# An antibody Fv against a Thorarchaeota AsnC/Lrp ligand binding domain

The target comes from an AsnC/Lrp transcription regulator of a Thorarchaeota archaeon.

Target sequence: MTVTAYILLNVEMSAQPAVLEALKKMEPIREVHIIFGAFDIIVKAEFEDNVHLGSFIVDELKSLEGVLEAQTNVCAADL

Starting design: VH: QVQLVQSGAEVRKPGASTKVSCKASGYDLTSFNIHWVRQAPGQGLEWMGIILTKKGTATYAQKLQGRVTMTRDTSTSTVYMELSSLRSEDTAVYYCARIDTSNKPARNALAYWGQGTLVTVSS VL: QSVLTQPSSVSGTPGQRVTISCSGSSSNIGGNDVNWYQQLPGTAPKLLIYGDSYRASGVPDRFSGSKSGTSASLAISGLQSEDEADYYCAAYDSSLGEDVFGGGTKLTVL

A model of the two together, with the target as the first chain:
């Protein structure tokens, strides 16, 4: 795993339980947290490369029912 | 343009079931989830649950868990709410509703409402 | 009772400013958007305010919403007779996993 991303989600809040359940089943996802502020959920995910990250965002994450917005933040350096 | 049109008023006996329909028009049903909210006579609003219209999965209020089922039929652009084991306290107007995403912060702000369906449970 | 607390009634005279309070907790108002609905007799609720303070389309600017901590407020300035209605606050509650409403406030215009 060479690419780490933190993904911020806005959701239709009453759909949040279903979104959280779906996120937990997704292989690339390492952490899921409910957060306060401009976004509702933060996700830590790990990928083989940027192509796999891009495919996941388009094919899996943005297709979840109840996800209104997703902002992806790719980690630049090891922490 | 966006309209949610509900089925007509119903009278049911205690212990029966009721199934209220909500037909969506002016948009693709699967593009927006549908909430159900009820209001007993002279009382406030009570959220019942949400159906995720693309896949047909639902989340229900804990108070109603086990008695409520929400479904949809994409071919008729219709969602349904079924409440079983009816009691007199289930007498209410039942509304379907959805958010509007044309404004930025539209997370659970219900902008479109059906006209309401009165369900009377008469013992 | 309701998770969000509102006064059962508020009254005012035409031209006055009235406020309707909505008290909640950190799991609802404190962490999530507050929406306000107006309900005229015999009609479905109408969205009035969303996202704490944004007016819905077609809502006059004499309606305003605000939030501080775990409390929210709807203010109506220049009160008019057609403002006589029931008003509900609403928010998502993250501990319940549900939308919650206030008990409603009947506004009477004297």
């Amino acid at each position: 795993m060479t690419v780490t991303a933190y993904i911020l989600l806005n959701v239709e809040m009453s759909a949040q339980p279903a979104v959280l359940e779906a996120l937990k089943k997704m292989e690339p996802i390492r952490e899921v947290h409910i957060i306060f502020g401009a976004f509702d959920i933060i996700v830590k995910a790990e990928f083989e490369d940027n192509v796999h990250l891009g495919s996941f965002i388009v094919d899996e994450l943005k297709s979840l029912e109840g996800v209104l917005e997703a902002q992806t933040n790719v980690c630049a350096a090891d922490l | 343009q966006v309209q949610l049109v509900q089925s007509g008023a119903e009278v049911r006996k205690p212990g029966a079931s009721t199934k209220v329909s909500c037909k969506a028009s002016g948009y693709d049903l699967t593009s927006f989830n549908i909430h159900w909210v009820r209001q007993a006579p002279g009382q406030g609003l009570e959220w019942m649950g949400i159906i995720l219209t693309k896949k047909g999965t639902a989340t229900y209020a804990q108070k109603l868990q086990g008695r409520v089922t929400m479904t949809r039929d994409t071919s008729t652009s219709t969602v349904y709410m079924e409440l079983s084991s009816l009691r007199s306290e289930d007498t209410a107007v039942y509304y379907c509703a959805r958010i509007d995403t044309s404004n930025k912060p539209a997370r659970n702000a219900l902008a479109y409402w059906g006209q309401g369906t009165l369900v009377t449970v008469s013992s | 009772q309701s998770v969000l607390t509102q006064p059962s009634s508020v009254s005012g005279t035409p031209g006055q400013r009235v406020t309707i309070s909505c008290s909640g907790s950190s799991s609802n108002i404190g962490g999530n958007d507050v929406n306000w609905y107006q309900q005229l007799p015999g009609t479905a609720p109408k969205l009035l305010i969303y996202g704490d303070s944004y007016r819905a389309s077609g809502v006059p600017d004499r309606f305003s919403g605000s939030k501080s901590g775990t409390s929210a407020s709807l203010a109506i300035s220049g009160l008019q007779s057609e403002d006589e209605a029931d008003y509900y606050c609403a928010a998502y509650d993250s501990s319940l996993g549900e939308d919650v409403f206030g008990g409603g406030t009947k506004l009477t215009v004297l």

HC and LC mark the binder's heavy and light chains, each numbered sequentially; residues without either label belong to the target. All structures and binding effects here are computed and would need confirming by experiment.

At the start, HC Asn33 and HC His35 hydrogen-bond to Glu12. In the adjoining helix, LC Tyr92 lies against Met13 and Ser14, and LC Asp99 hydrogen-bonds to Ser14. HC residues 53 to 55 make backbone hydrogen bonds with Glu65 in a nearby loop, while HC Arg107 bonds to Asn10 and forms a salt bridge with Asp40. Each trial is compared with the template, the best design so far.

## The Glu65 loop and the start of the helix

Trial 1 combines HC Lys54 to Glu with LC Asn32 to Asp, for a predicted loss. HC Lys54, in CDR-H2, rests against Glu65, while LC Asn32, in CDR-L1, grazes Met13. The variant cannot be placed reliably. Repulsion from Glu65 is plausible, but either edit could be responsible.

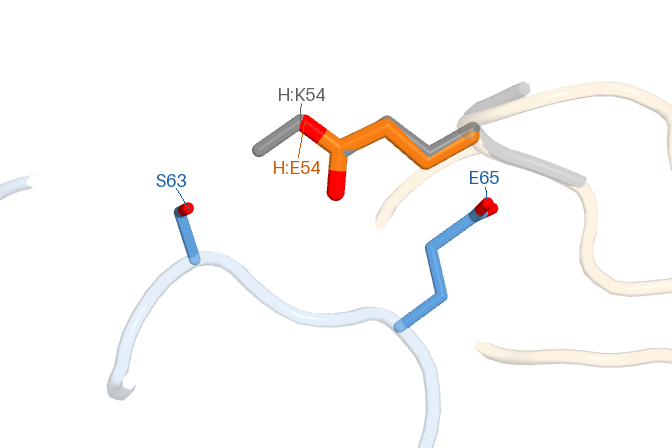
HC Lys54 to Glu overlaid on the starting pose near Ser63 and Glu65, with the old side chain gray, the new one orange and target residues blue. Here and below, any dashes link polar atoms that lie close in one sampled model; a bond that most other predictions lack is treated as absent in the text.

In trial 2, HC Lys55 to Asn is predicted to be deleterious. The lysine's link to Glu65 is a backbone hydrogen bond, which asparagine could in principle keep. The variant's pose is uncertain, and the contacts do not explain why.

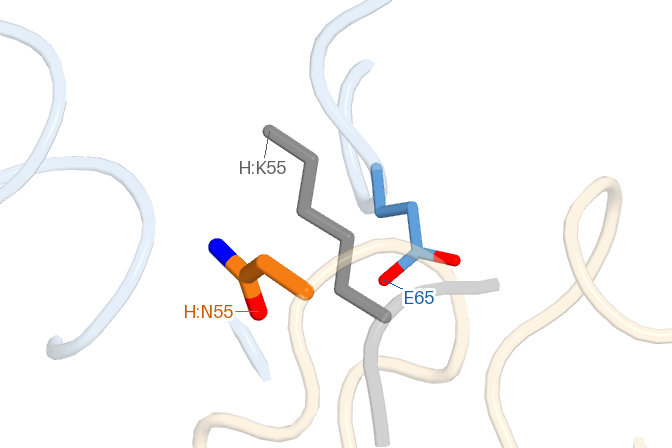
HC Lys55 to Asn, beside Glu65.

Trial 3 brings HC Thr57 to Ile, HC Asn108 to Asp and LC Asn32 to Tyr, and a predicted gain. Position 108 in CDR-H3 goes from no stable contact to hydrogen bonds with Ser14 and the backbone of Met13 and Ser14. A carboxylate suits the start of a helix, where backbone NH groups lack partners. LC Tyr32 packs against Met13 and Phe36, while HC Ile57, like the threonine, has no lasting contact. The edits share the credit, and all three enter the template.

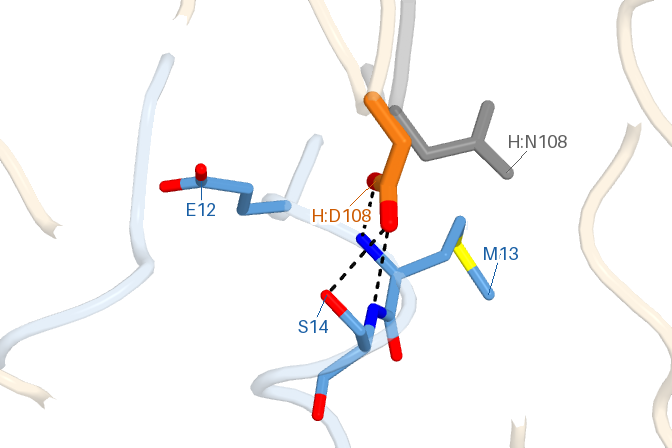
HC Asn108 to Asp, with Glu12, Met13 and Ser14.

HC Thr53 to Pro, in trial 4, is predicted to be neutral. The backbone hydrogen bond to Glu65 gives way to a glancing contact, while HC Leu52 picks up Ala15. These changes may offset each other, and the threonine stays.

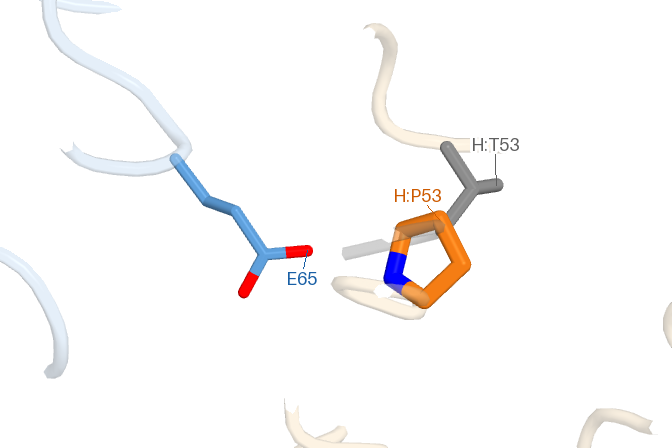
HC Thr53 to Pro, beside Glu65.

## Between Glu12 and the helix face

Trial 5, HC Asn33 to Pro in CDR-H1, yields a predicted gain and becomes the template. A hydrogen bond to Glu12 is traded for packing against Glu12, Glu65 and Gly66. HC Ile50 also reaches Ala15, and HC Leu52 reaches Ala18 and Val19, although some packing on Glu65 and Leu68 goes. A compact nonpolar residue may let CDR-H2 settle against the helix.

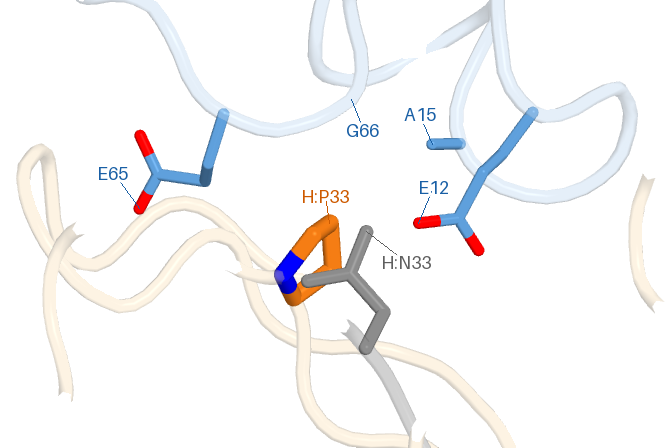
HC Asn33 to Pro, among Glu12, Ala15, Glu65 and Gly66.

A large predicted loss follows HC Leu52 to Glu in trial 6. The leucine sits against Ala18, Val19 and Glu65, and without it no dependable pose emerges. Glutamate would put a charge on a nonpolar patch beside another acid, probably a double penalty.

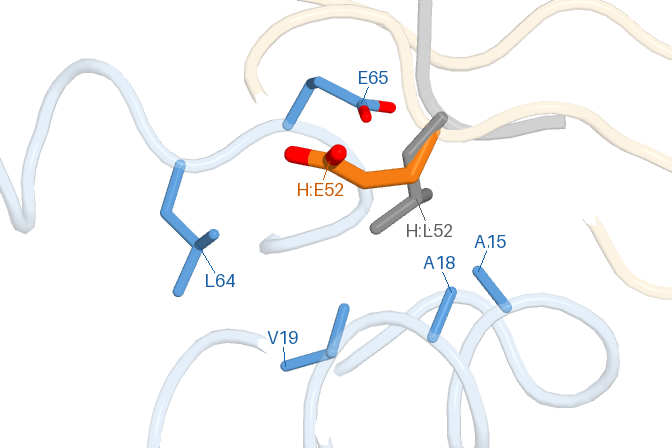
HC Leu52 to Glu, with Ala15, Ala18, Val19, Leu64 and Glu65.

Trial 7, HC Asp108 to Ile, is predicted to be strongly deleterious. Isoleucine packs against Glu12 and Leu68, but its side chain cannot replace the hydrogen bonds to Met13 and Ser14. HC Arg107 also loses its bond to Asn10. The polar cap on the helix appears to be worth far more than the new packing.

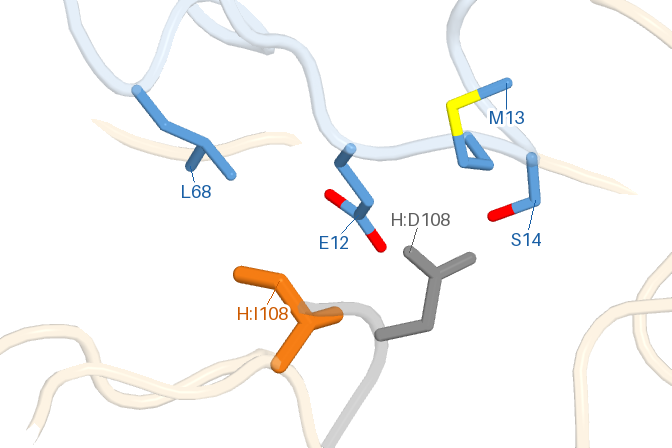
HC Asp108 to Ile, with Glu12, Met13, Ser14 and Leu68.

Trial 8 revisits HC Thr53 to Pro, and the result is a predicted gain. Proline replaces hydrogen bonding to Glu65 with packing, and HC Thr59 now meets Ala18. The template differs from trial 4's only by HC Pro33, so the benefit seems to depend on that neighbour, perhaps through loop shape. HC Pro53 is kept.

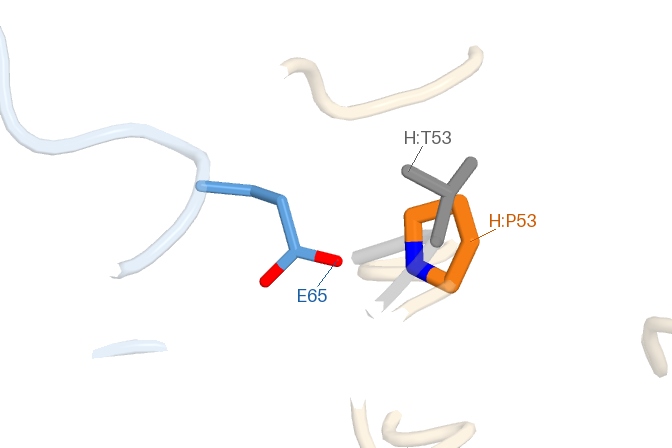
HC Thr53 to Pro, next to Glu65.

## The light chain and CDR-H3 around Glu12 to Ser14

Trial 9 pairs HC Ser31 to Ala with LC Tyr92 to Asp, giving a large predicted loss. The serine only brushes Glu65, whereas the tyrosine in CDR-L3 covers Met13 and Ser14. The variant has no reliable placement. Swapping an aromatic ring for a charge against methionine is the likelier cause, though neither edit is tested alone.

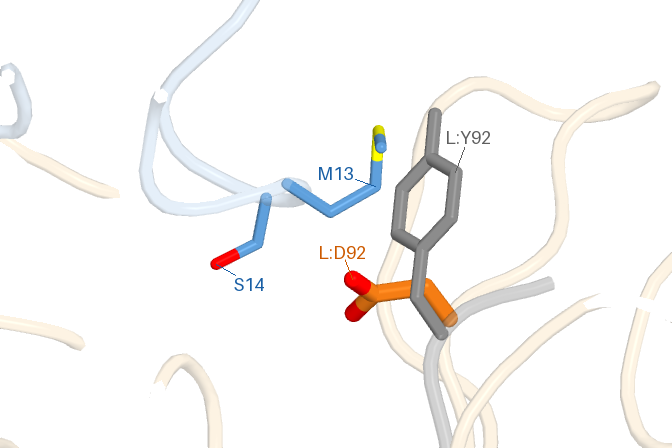
LC Tyr92 to Asp, beside Met13 and Ser14.

In trial 10, LC Ser94 to Asp is predicted to be neutral and is not kept. Neither side chain makes steady contact with the target, which fits the lack of effect.

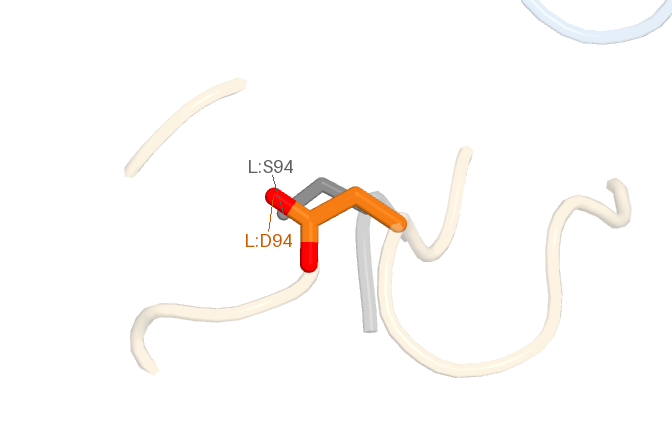
LC Ser94 to Asp, with no target residue near enough to draw.

HC Ile99 to Arg, in trial 11, leaves predicted binding about the same. Arginine keeps the packing on Glu12, adds a salt bridge to it and reaches Leu68. However, HC Arg107 lets go of Asn10, which may cancel the benefit.

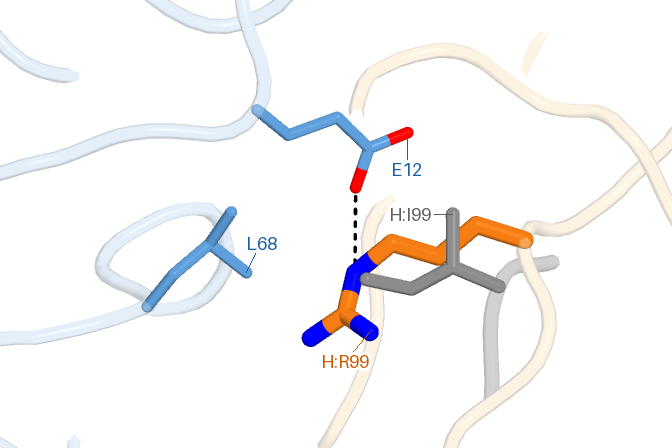
HC Ile99 to Arg, with Glu12 and Leu68.

Trial 12 tries HC Ile99 to Arg with LC Asp52 to Asn and LC Asp99 to Met, and is also predicted to be neutral. The arginine makes the same trade, and LC position 52 stays out of contact. LC Met99 packs against Ser14 instead of hydrogen-bonding to it, so that bond looks dispensable here. The template is unchanged.

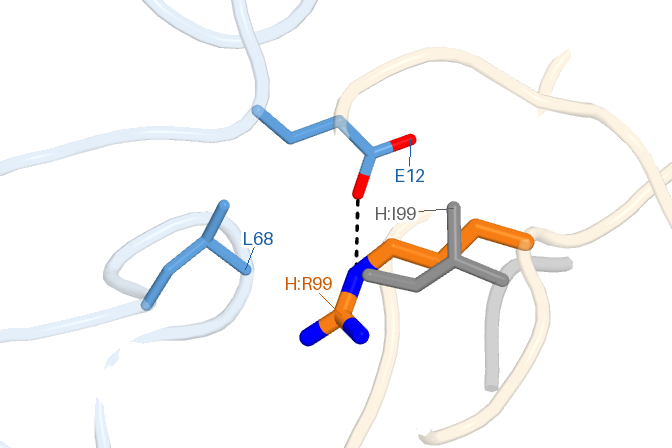
HC Ile99 to Arg, shown against Glu12 and Leu68.

## CDR-H2 and CDR-H1 along the helix and loop

In trial 13, HC Lys55 to Val with LC Gly31 to Ser is predicted to be beneficial, and both are carried forward. The lysine by now only skims Ala22 and Glu60, whereas valine packs against Leu64. LC position 31 has no stable contact either way. The nonpolar pairing is the likelier source of the gain, but it is not isolated.

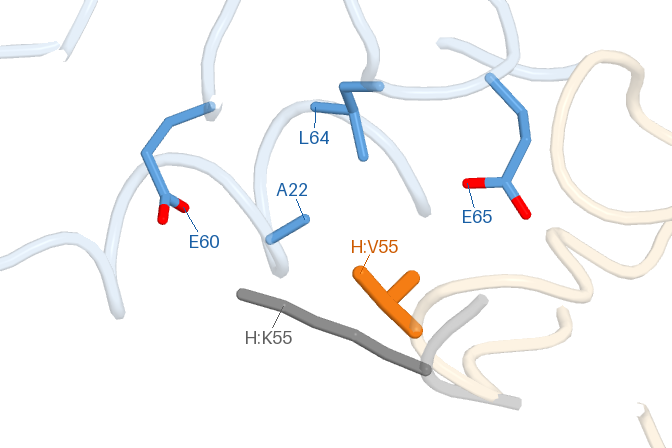
HC Lys55 to Val, with Ala22, Glu60, Leu64 and Glu65.

Trial 14 reverts HC Ile57 to Thr, at a large predicted loss. The isoleucine, out of contact when introduced, now lies against Ala18, Glu21 and Ala22. Threonine only grazes the first two, suggesting that this helix face needs the larger hydrophobic side chain.

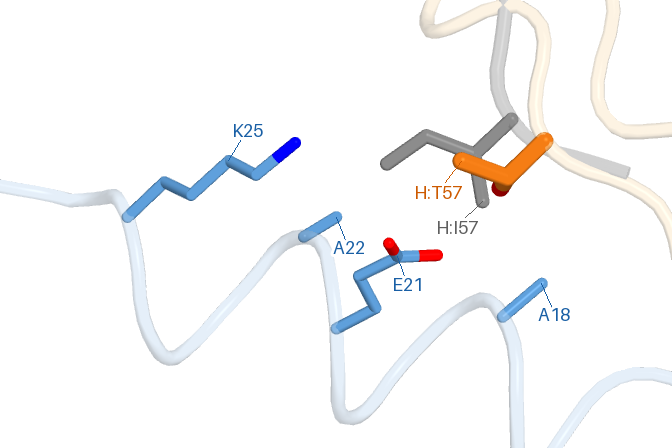
HC Ile57 to Thr, along Ala18, Glu21, Ala22 and Lys25.

Trial 15, HC Phe32 to Tyr, is predicted to be neutral and is set aside. Both rings make only marginal contact with Glu65, so the added hydroxyl seems to find little to do.

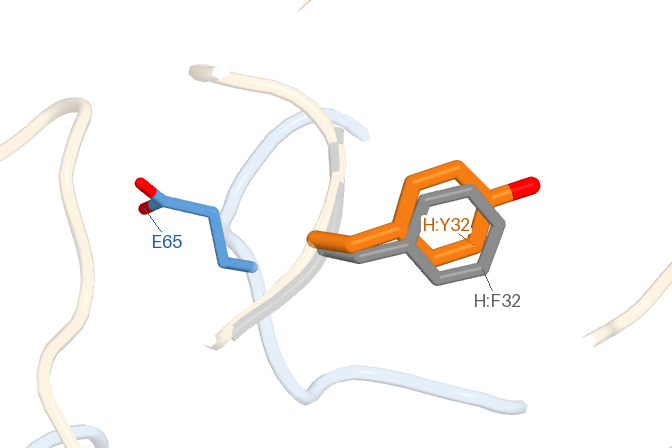
HC Phe32 to Tyr, near Glu65.

Trial 16 combines HC Phe32 to Tyr with HC Pro33 to Ala, with no appreciable predicted change. The tyrosine again brushes Glu65, and alanine keeps only light contact with Glu12 and Glu65. Being small and nonpolar may therefore matter more at position 33 than proline's extra packing. Neither edit is kept.

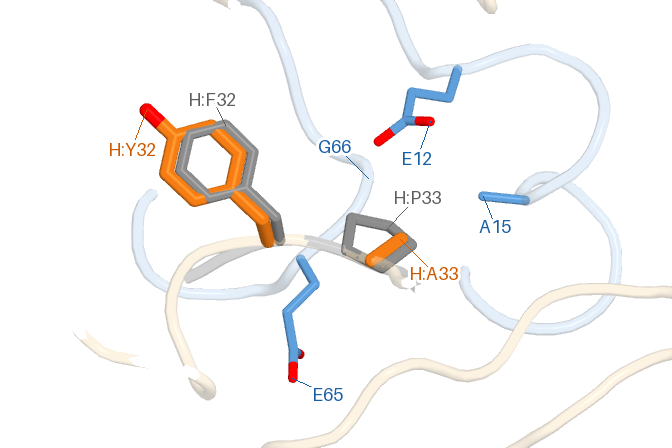
HC Pro33 to Ala and HC Phe32 to Tyr, with Glu12, Ala15, Glu65 and Gly66.

## What this target wants

The best design comes from trial 13 and shows a large predicted gain over the start, with a confidently modelled interface. It carries HC Pro33, Pro53, Val55, Ile57 and Asp108, plus LC Ser31 and Tyr32.

Final design: VH: QVQLVQSGAEVRKPGASTKVSCKASGYDLTSFPIHWVRQAPGQGLEWMGIILPKVGIATYAQKLQGRVTMTRDTSTSTVYMELSSLRSEDTAVYYCARIDTSNKPARDALAYWGQGTLVTVSS VL: QSVLTQPSSVSGTPGQRVTISCSGSSSNIGSYDVNWYQQLPGTAPKLLIYGDSYRASGVPDRFSGSKSGTSASLAISGLQSEDEADYYCAAYDSSLGEDVFGGGTKLTVL

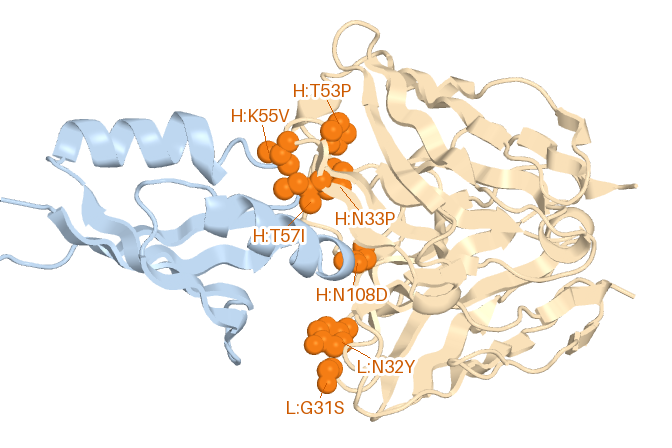
The whole final complex, with the target pale blue, the binder pale orange and side chains that differ from the start as orange spheres.

The predictions favor a polar cap at Met13 and Ser14, supplied by HC Asp108 despite its closeness to Glu12, and hydrophobic side chains at HC 52 and 57 against the helix from Ala18 to Ala22. They also favor a small nonpolar residue at HC 33 and, alongside HC Pro33, proline at HC 53. Valine at HC 55 against Leu64 and tyrosines at LC 32 and 92 against Met13 look suitable, though that evidence comes from combined edits. HC His35 and HC Arg107 keep their polar links to Glu12, Asn10 and Asp40, but are never varied.

The predictions argue against acid at HC 52, a hydrophobic replacement for HC Asp108, threonine at HC 57, asparagine at HC 55 and, less certainly, acid at HC 54 or LC 92. An added salt bridge to Glu12 or edits at the fringe of the interface bring no predicted gain on their own.